# A minibinder against leucine-responsive regulatory protein

The target is leucine-responsive regulatory protein from Rhodobacterales. Its binding site consists of a β-strand and a neighbouring helix that carries both hydrophobic and charged side chains.

Target sequence: MALVKAMQQDATQSAGALGRDLGLSQPATWRRLQKLQAAGVFKGRRVKLDAEKLGFGVTVFLGVKLATKGRVSLDDFERAVIAIPEVQTAEHMLGLYDYRLRVVARDLADFERILRRRIMTLPGAGDVEANVLLSEERLPGPL

Starting binder sequence: MRIREVYAFFKVNELLLRIFFETNEAPEPYVFEFQTKSISEAFRLAQDLADNPRAFFEYNKALQ

The predicted pose of the binder on its target:
Amino acid sequence: MALVKAMQQDATQSAGALGRDLGLSQPATWRRLQKLQAAGVFKGRRVKLDAEKLGFGVTVFLGVKLATKGRVSLDDFERAVIAIPEVQTAEHMLGLYDYRLRVVARDLADFERILRRRIMTLPGAGDVEANVLLSEERLPGPL
Amino acid sequence: MRIREVYAFFKVNELLLRIFFETNEAPEPYVFEFQTKSISEAFRLAQDLADNPRAFFEYNKALQ
Repeated sequence: MALVKAMQQDATQSAGALGRDLGLSQPATWRRLQKLQAAGVFKGRRVKLDAEKLGFGVTVFLGVKLATKGRVSLDDFERAVIAIPEVQTAEHMLGLYDYRLRVVARDLADFERILRRRIMTLPGAGDVEANVLLSEERLPGPL
Repeated sequence: MRIREVYAFFKVNELLLRIFFETNEAPEPYVFEFQTKSISEAFRLAQDLADNPRAFFEYNKALQ
């Protein structure tokens, strides 16, 4: 696979550069790298993936409450979520929200667009809460 | 005063934005709540916060 071969030849190459070489958007490149790493494709060497090195300056956690439990299969919801490249993980939860999504974006304007066009249109989606952590190593600078 | 951590919760359907500042001045966070008129307004506030958290904090604290 071309992405695997490129990473094995230059482990320090950024995912953005790799994606451009392969014609992939940055979010699509990030998600494919995470899947390959989870699957153990990079045997003998672990590649640490970092959203910031890929040009994503914002990570947001979304709690999603399904409005129509039992009418829409969880498979339909999960399949729709998987099609969103910016979503890194989706966790089915017991609590106030049915799912927690980890979403990366270039900036807050980009995230607002993702929210409106991709998240709020998910099948069965009702209430949504966005949680943003701004302050780890970045308090004095932009996101 | 040092800001240790800033986090925000935005309830999209209620247009309710809550911003928390943990500081070295108190064990409890300072909390600012905004009933926004639109998703865009909430994100403008979030952008203002991200651009300069200290200025955001000082301005909103002074209004209280």

The 64-residue binder pairs its first strand with the target's strand and rests its first helix against the target's helix. All structures and outcomes here are computed, and none has been tested by experiment. Each trial makes a mutation in the baseline, the best binder so far, and is judged against it.

## Trial 1: Phe43→Tyr

Given Phe43→Tyr, binding is expected to diminish. Phe43, on the binder's first helix, lies against target Leu108, Phe111, Glu112 and Leu115. With tyrosine the binder cannot be placed reliably, perhaps because the added hydroxyl is costly to bury among mostly nonpolar neighbours. Phe43 stays.

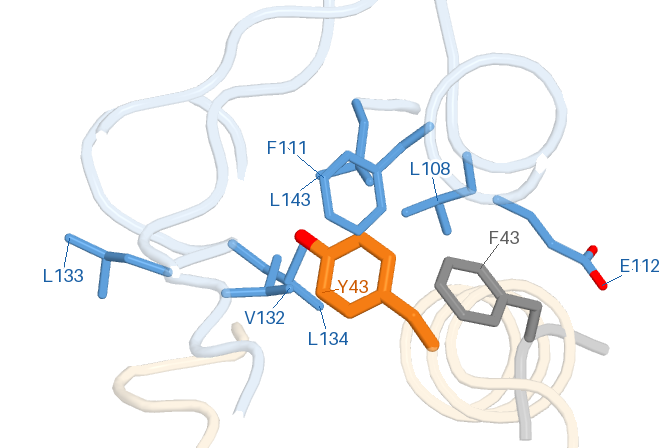
Phe43→Tyr laid onto the earlier pose, with the old side chain in gray, the new in orange, and target residues including Leu108, Phe111 and Glu112 in blue. Here and below, any dashes link polar atoms that lie close in one sampled model; some don't hold up in repeat predictions, and the text doesn't count them.

## Trial 2: Ile3→Ala

After Ile3→Ala, the binder is predicted to bind more loosely. Ile3 sits in the loop before the binder's first strand and touches target Leu139. The alanine variant has no dependable docked position, which suggests that this hydrophobic contact helps steady the starting design. Ile3 is kept.

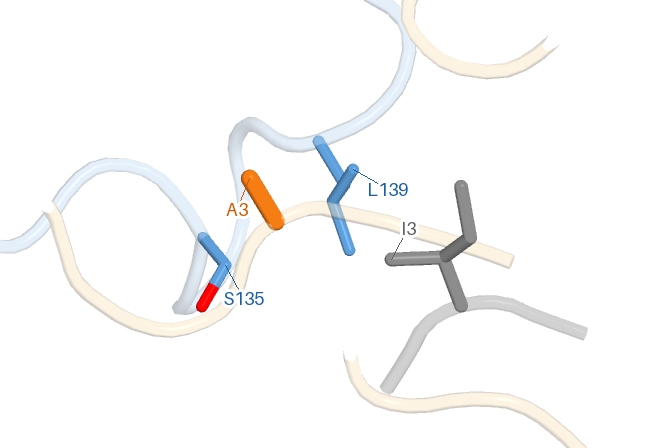
Ile3→Ala laid onto the earlier pose, beside target Ser135 and Leu139.

## Trial 3: Phe9→Ile

With Phe9→Ile, predicted affinity goes up. On the binder's strand, phenylalanine contacts target Glu129 and Asn131, whereas isoleucine keeps only Glu129. The contacts do not explain the gain, but β-branched side chains favor an extended backbone, so isoleucine may stabilize the pairing strand. Ile9 enters the baseline.

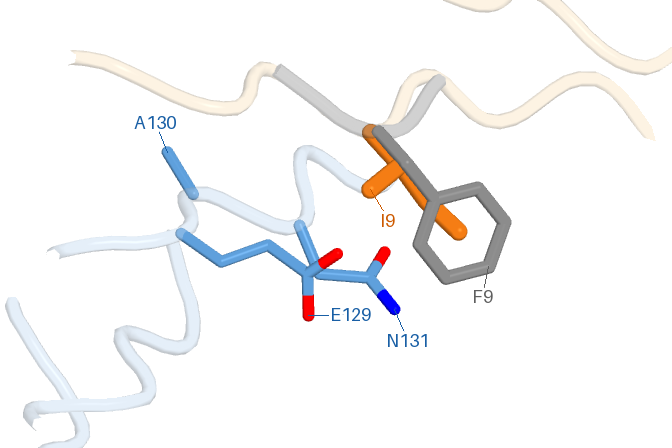
Phe9→Ile with target Glu129, Ala130 and Asn131.

## Trial 4: Val12→Tyr

The Val12→Tyr variant is modelled as a severely compromised binder. From the loop after the binder's strand, Val12 nestles against target Leu115, Met120 and Val128 and shares a backbone hydrogen bond with Val128. Tyrosine is probably too large for this hydrophobic niche, and no convincing complex emerges. Val12 stays.

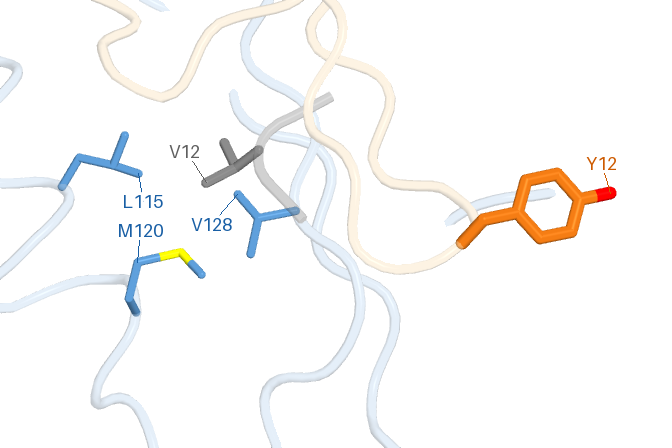
Val12→Tyr laid onto the earlier pose, among target Leu115, Met120 and Val128.

## Trial 5: Val6→Glu

Val6→Glu loosens the binder's predicted hold on the target. The backbone of strand residue Val6 hydrogen-bonds to target Leu134 and Ser135, but with glutamate the binder's placement becomes uncertain. Glutamate's lower preference for strands, or its charge beside a leucine, may be responsible. The baseline is unchanged.

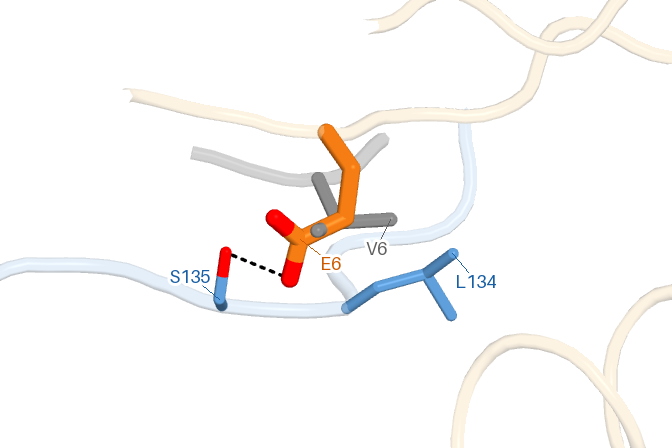
Val6→Glu beside target Leu134 and Ser135.

## Trial 6: Phe43→Tyr

Given Phe43→Tyr, now in a binder carrying Ile9, binding is expected to diminish greatly. Phenylalanine still meets target Leu108, Phe111, Glu112 and Leu115, and tyrosine again leaves the binding arrangement unresolved. A loss in both backgrounds strengthens the inference that this pocket disfavors a hydroxyl. Phe43 is retained.

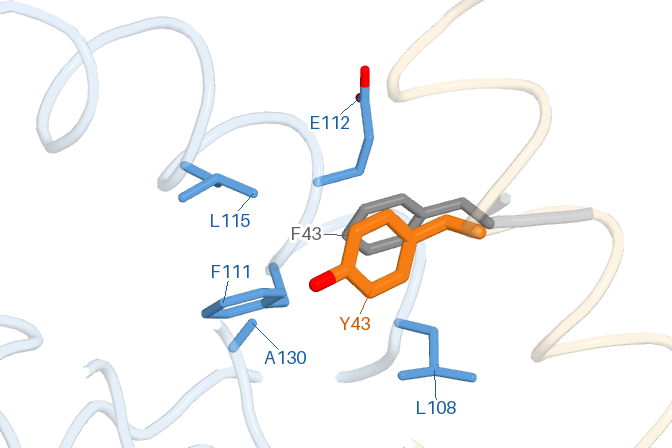
Phe43→Tyr with target Leu108, Phe111, Glu112, Leu115 and Ala130.

## Trial 7: Glu5→Lys

After Glu5→Lys, the binder is predicted to bind more tightly. Glu5, on the binder's strand, only grazes target Ser135, while lysine lies against target Leu133. Lysine's long hydrocarbon stem can cover a leucine, and its charge may also suit the nearby acidic target residues, although no salt bridge appears. Lys5 is carried forward.

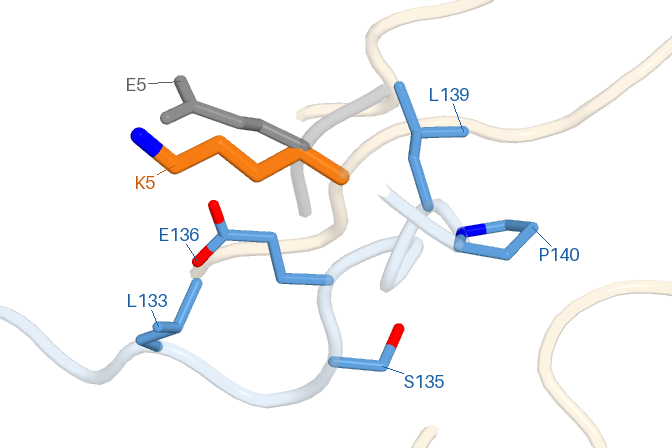
Glu5→Lys with target Leu133, Ser135, Glu136, Leu139 and Pro140.

## Trial 8: Ala46→Met

With Ala46→Met, predicted affinity rises sharply. On the binder's helix, alanine makes glancing contact with target Leu108 and Leu134, and methionine extends this light touch to Val132. Elsewhere, binder Ile39 gains target Met120, and binder Val6 shifts its packing from target Leu134 to Ser135.

These modest changes only partly explain so large a gain. The flexible, nonpolar methionine plausibly fills space that alanine leaves between the target's helix and strand. Met46 joins the baseline.

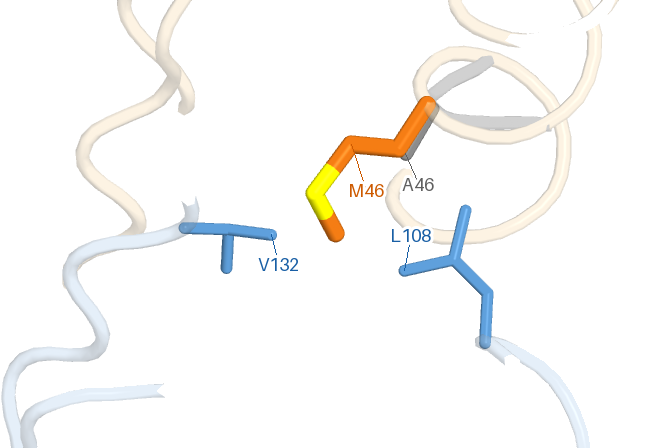
Ala46→Met with target Leu108 and Val132.

## Trial 9: Val6→Ile

The Val6→Ile variant is modelled as about equivalent to the baseline. Isoleucine preserves the backbone bonds to target Leu134 and Ser135 and adds packing against Leu134. Either β-branched hydrophobic residue seems to serve this strand position, and the extra contact brings no clear benefit. Val6 stays.

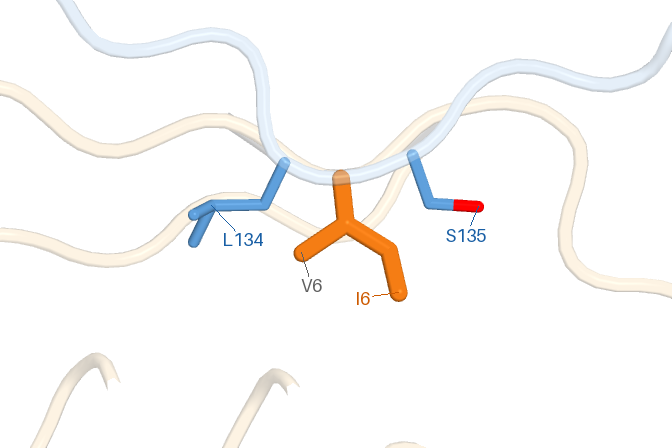
Val6→Ile beside target Leu134 and Ser135.

## Trial 10: Tyr7→Gln

Tyr7→Gln leaves the predicted hold much looser. Tyrosine, on the binder's strand, rests on target Leu133, whereas glutamine contacts and hydrogen-bonds to target Glu129. Binder Lys5 also loses Leu133, and target Glu137 loses both its salt bridge to binder Arg2 and its backbone bond to binder Arg4. The new hydrogen bond apparently cannot repay the loosening of this end of the strand. Tyr7 is kept.

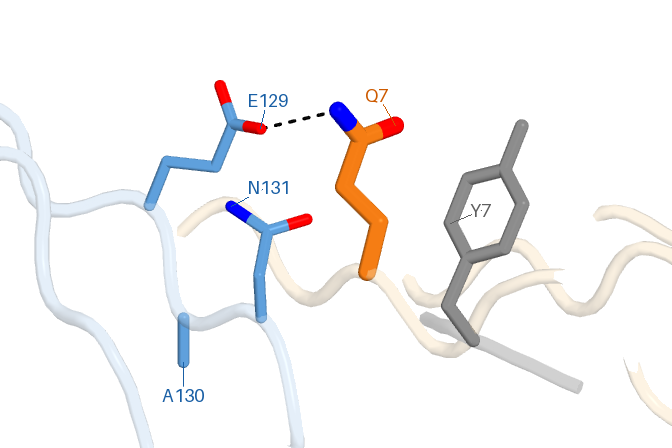
Tyr7→Gln, with the old binder laid onto the new pose, near target Glu129, Ala130 and Asn131.

## Trial 11: Asn13→Met

Given Asn13→Met, binding is expected to be essentially unaltered. In the binder's loop, asparagine hydrogen-bonds to the backbone of target Gly126 and Val128, while methionine leans on target Asp127. The exchange of polar bonds for packing appears roughly even. Asn13 remains.

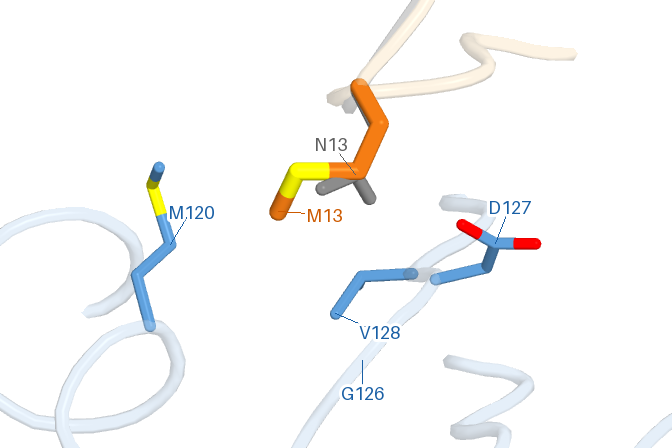
Asn13→Met with target Met120, Gly126, Asp127 and Val128.

## Trial 12: Ile39→Val

After Ile39→Val, the binder is predicted to bind much as before. Ile39, on the binder's helix, touches target Glu112, Arg116 and Met120. The shorter valine gives up Arg116 but keeps the others, suggesting that this contact is dispensable. The baseline keeps Ile39.

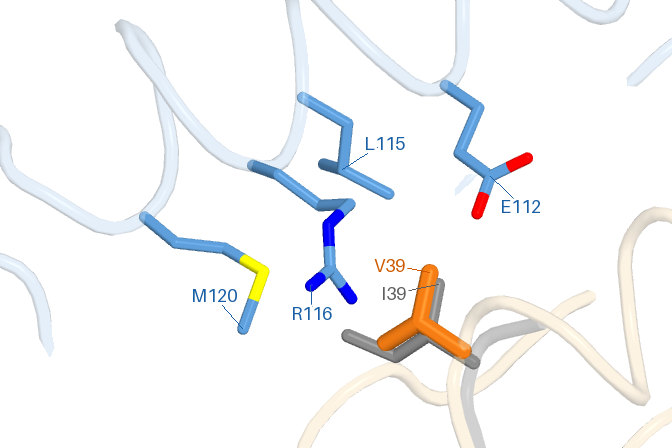
Ile39→Val with target Glu112, Leu115, Arg116 and Met120.

## Trial 13: Gln47→Tyr

With Gln47→Tyr, predicted affinity goes down. Glutamine, on the binder's helix, contacts target Leu108. Tyrosine keeps that contact, reaches target Ala109 and hydrogen-bonds to Glu112, while binder Val6 regains target Leu134. However, binder Ile39 loses target Glu112 and Met120, and binder Phe43 loses target Leu108. The ring may win local contacts by unseating the rest of the helix. Gln47 stays.

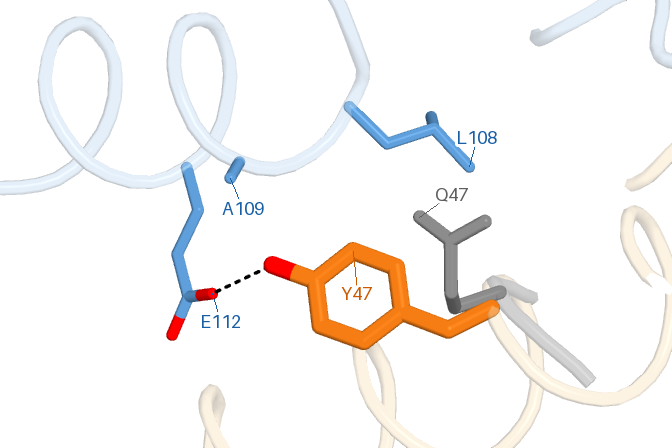
Gln47→Tyr with target Leu108, Ala109 and Glu112.

## Trial 14: Gln47→Glu

The Gln47→Glu variant is computed to be on a par with the baseline. Glutamate has nearly the shape of glutamine and likewise touches target Leu108, so size seems to matter more here than the added charge. The mutation is not carried forward.

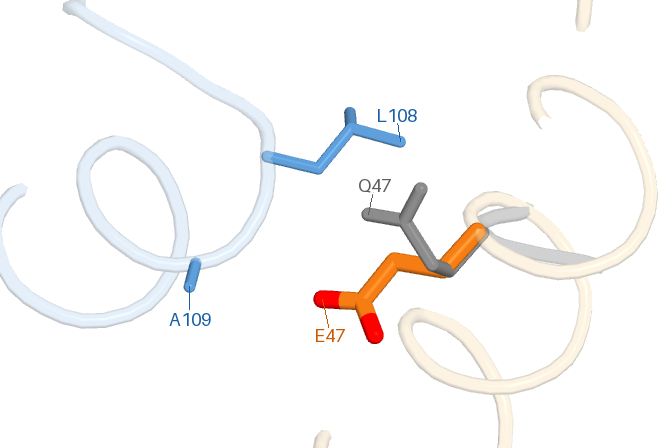
Gln47→Glu beside target Leu108 and Ala109.

## Trial 15: Ile9→Thr

Ile9→Thr leaves the predicted hold about as it was. Isoleucine rests against target Glu129, whereas threonine merely brushes Glu129, Ala130 and Asn131, and binder Lys11 takes up contact with Glu129. Threonine is polar but also β-branched, which fits the idea that this position mainly supports the strand's shape. Ile9 remains.

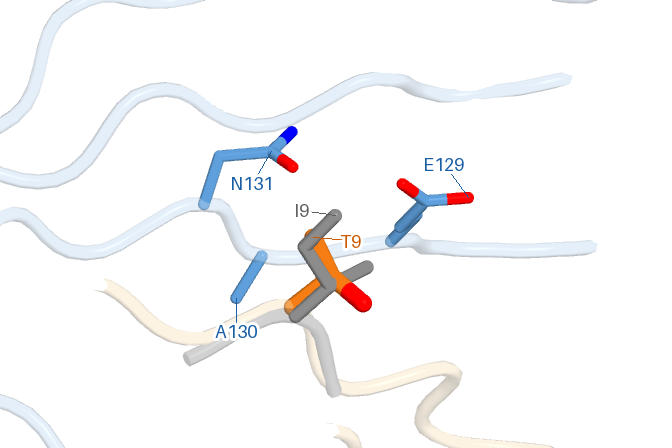
Ile9→Thr with target Glu129, Ala130 and Asn131.

## Trial 16: Gln47→Phe

Given Gln47→Phe, binding is expected to weaken greatly. Like tyrosine, phenylalanine adds target Ala109 to the Leu108 contact, and binder Ile39 again loses target Met120. Both results point to aromatic bulk disturbing the helix, though the contacts do not show why phenylalanine costs more. Gln47 is retained.

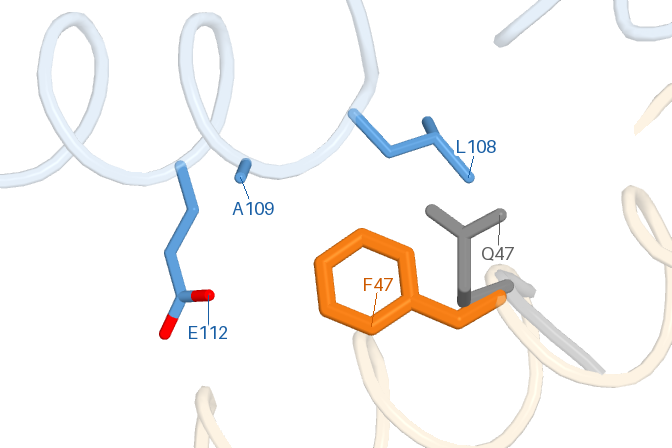
Gln47→Phe with target Leu108, Ala109 and Glu112.

## Trial 17: Leu49→Ala

After Leu49→Ala, the binder is predicted to bind more tightly. Leucine, on the binder's helix, presses against target Leu134, which alanine scarcely reaches. In its place, binder Val6, Ala8 and Met46 all close in on Leu134. Trimming a bulky side chain probably lets these residues fit more snugly around the target's leucine. Ala49 enters the baseline.

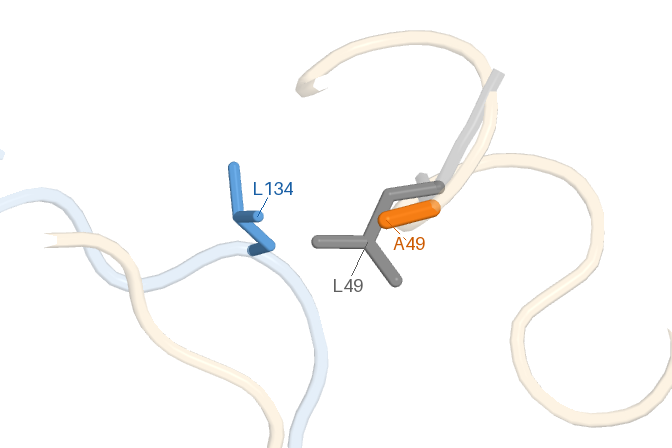
Leu49→Ala beside target Leu134.

## Trial 18: Ile9→Val

With Ile9→Val, predicted affinity stays about level. Valine keeps the contact with target Glu129 and, like isoleucine and threonine, is β-branched, again consistent with a role in shaping the binder's strand. Ile9 stays.

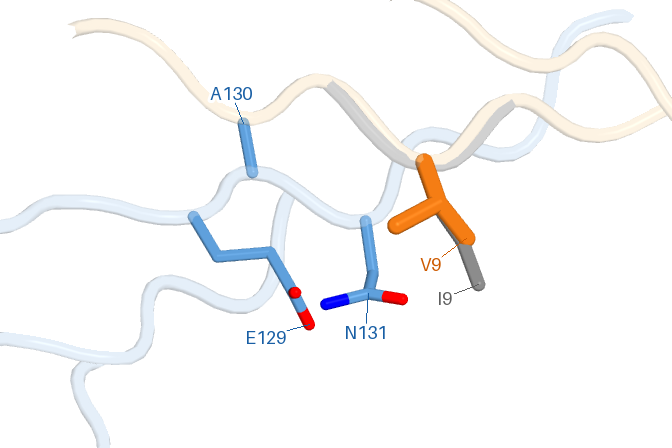
Ile9→Val with target Glu129, Ala130 and Asn131.

## The final design

The best design carries Glu5→Lys + Phe9→Ile + Ala46→Met + Leu49→Ala. It is predicted to bind far better than the starting binder, and its interface is modelled with confidence.

Final binder sequence: MRIRKVYAIFKVNELLLRIFFETNEAPEPYVFEFQTKSISEAFRLMQDAADNPRAFFEYNKALQ

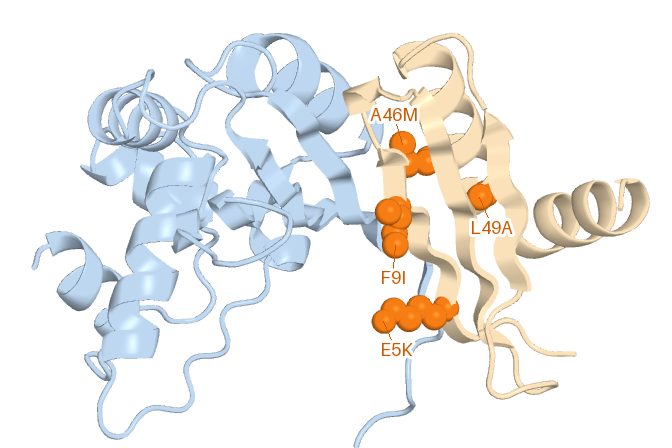
The final complex, with the target in pale blue, the binder in pale orange, and side chains that differ from the start as orange spheres.

## What this target wants from a binder

The predictions favor a binder strand and adjoining loop whose backbone pairs with the target from Val128 to Glu137. Binder position 6 suits valine or isoleucine rather than glutamate, and position 9 suits a β-branched residue rather than phenylalanine. Near target Leu133, lysine is preferred to glutamate at binder position 5, and tyrosine to glutamine at 7. Isoleucine outperforms alanine at 3, at least in the starting design.

The apparent hydrophobic anchors are binder Val12, against target Leu115, Met120 and Val128, and binder Phe43, against the target's helix. Tyrosine is disfavored at both. Around target Leu134, the predictions favor a long nonpolar methionine at binder position 46 together with a small alanine at 49.

Along the binder's helix, position 39 accepts isoleucine or valine, and Ser40, which is never varied, hydrogen-bonds to target Glu112 and Arg116. Binder position 47 accepts glutamine or glutamate, but aromatic rings are best avoided there: they add local contacts while others are lost, and predicted binding weakens.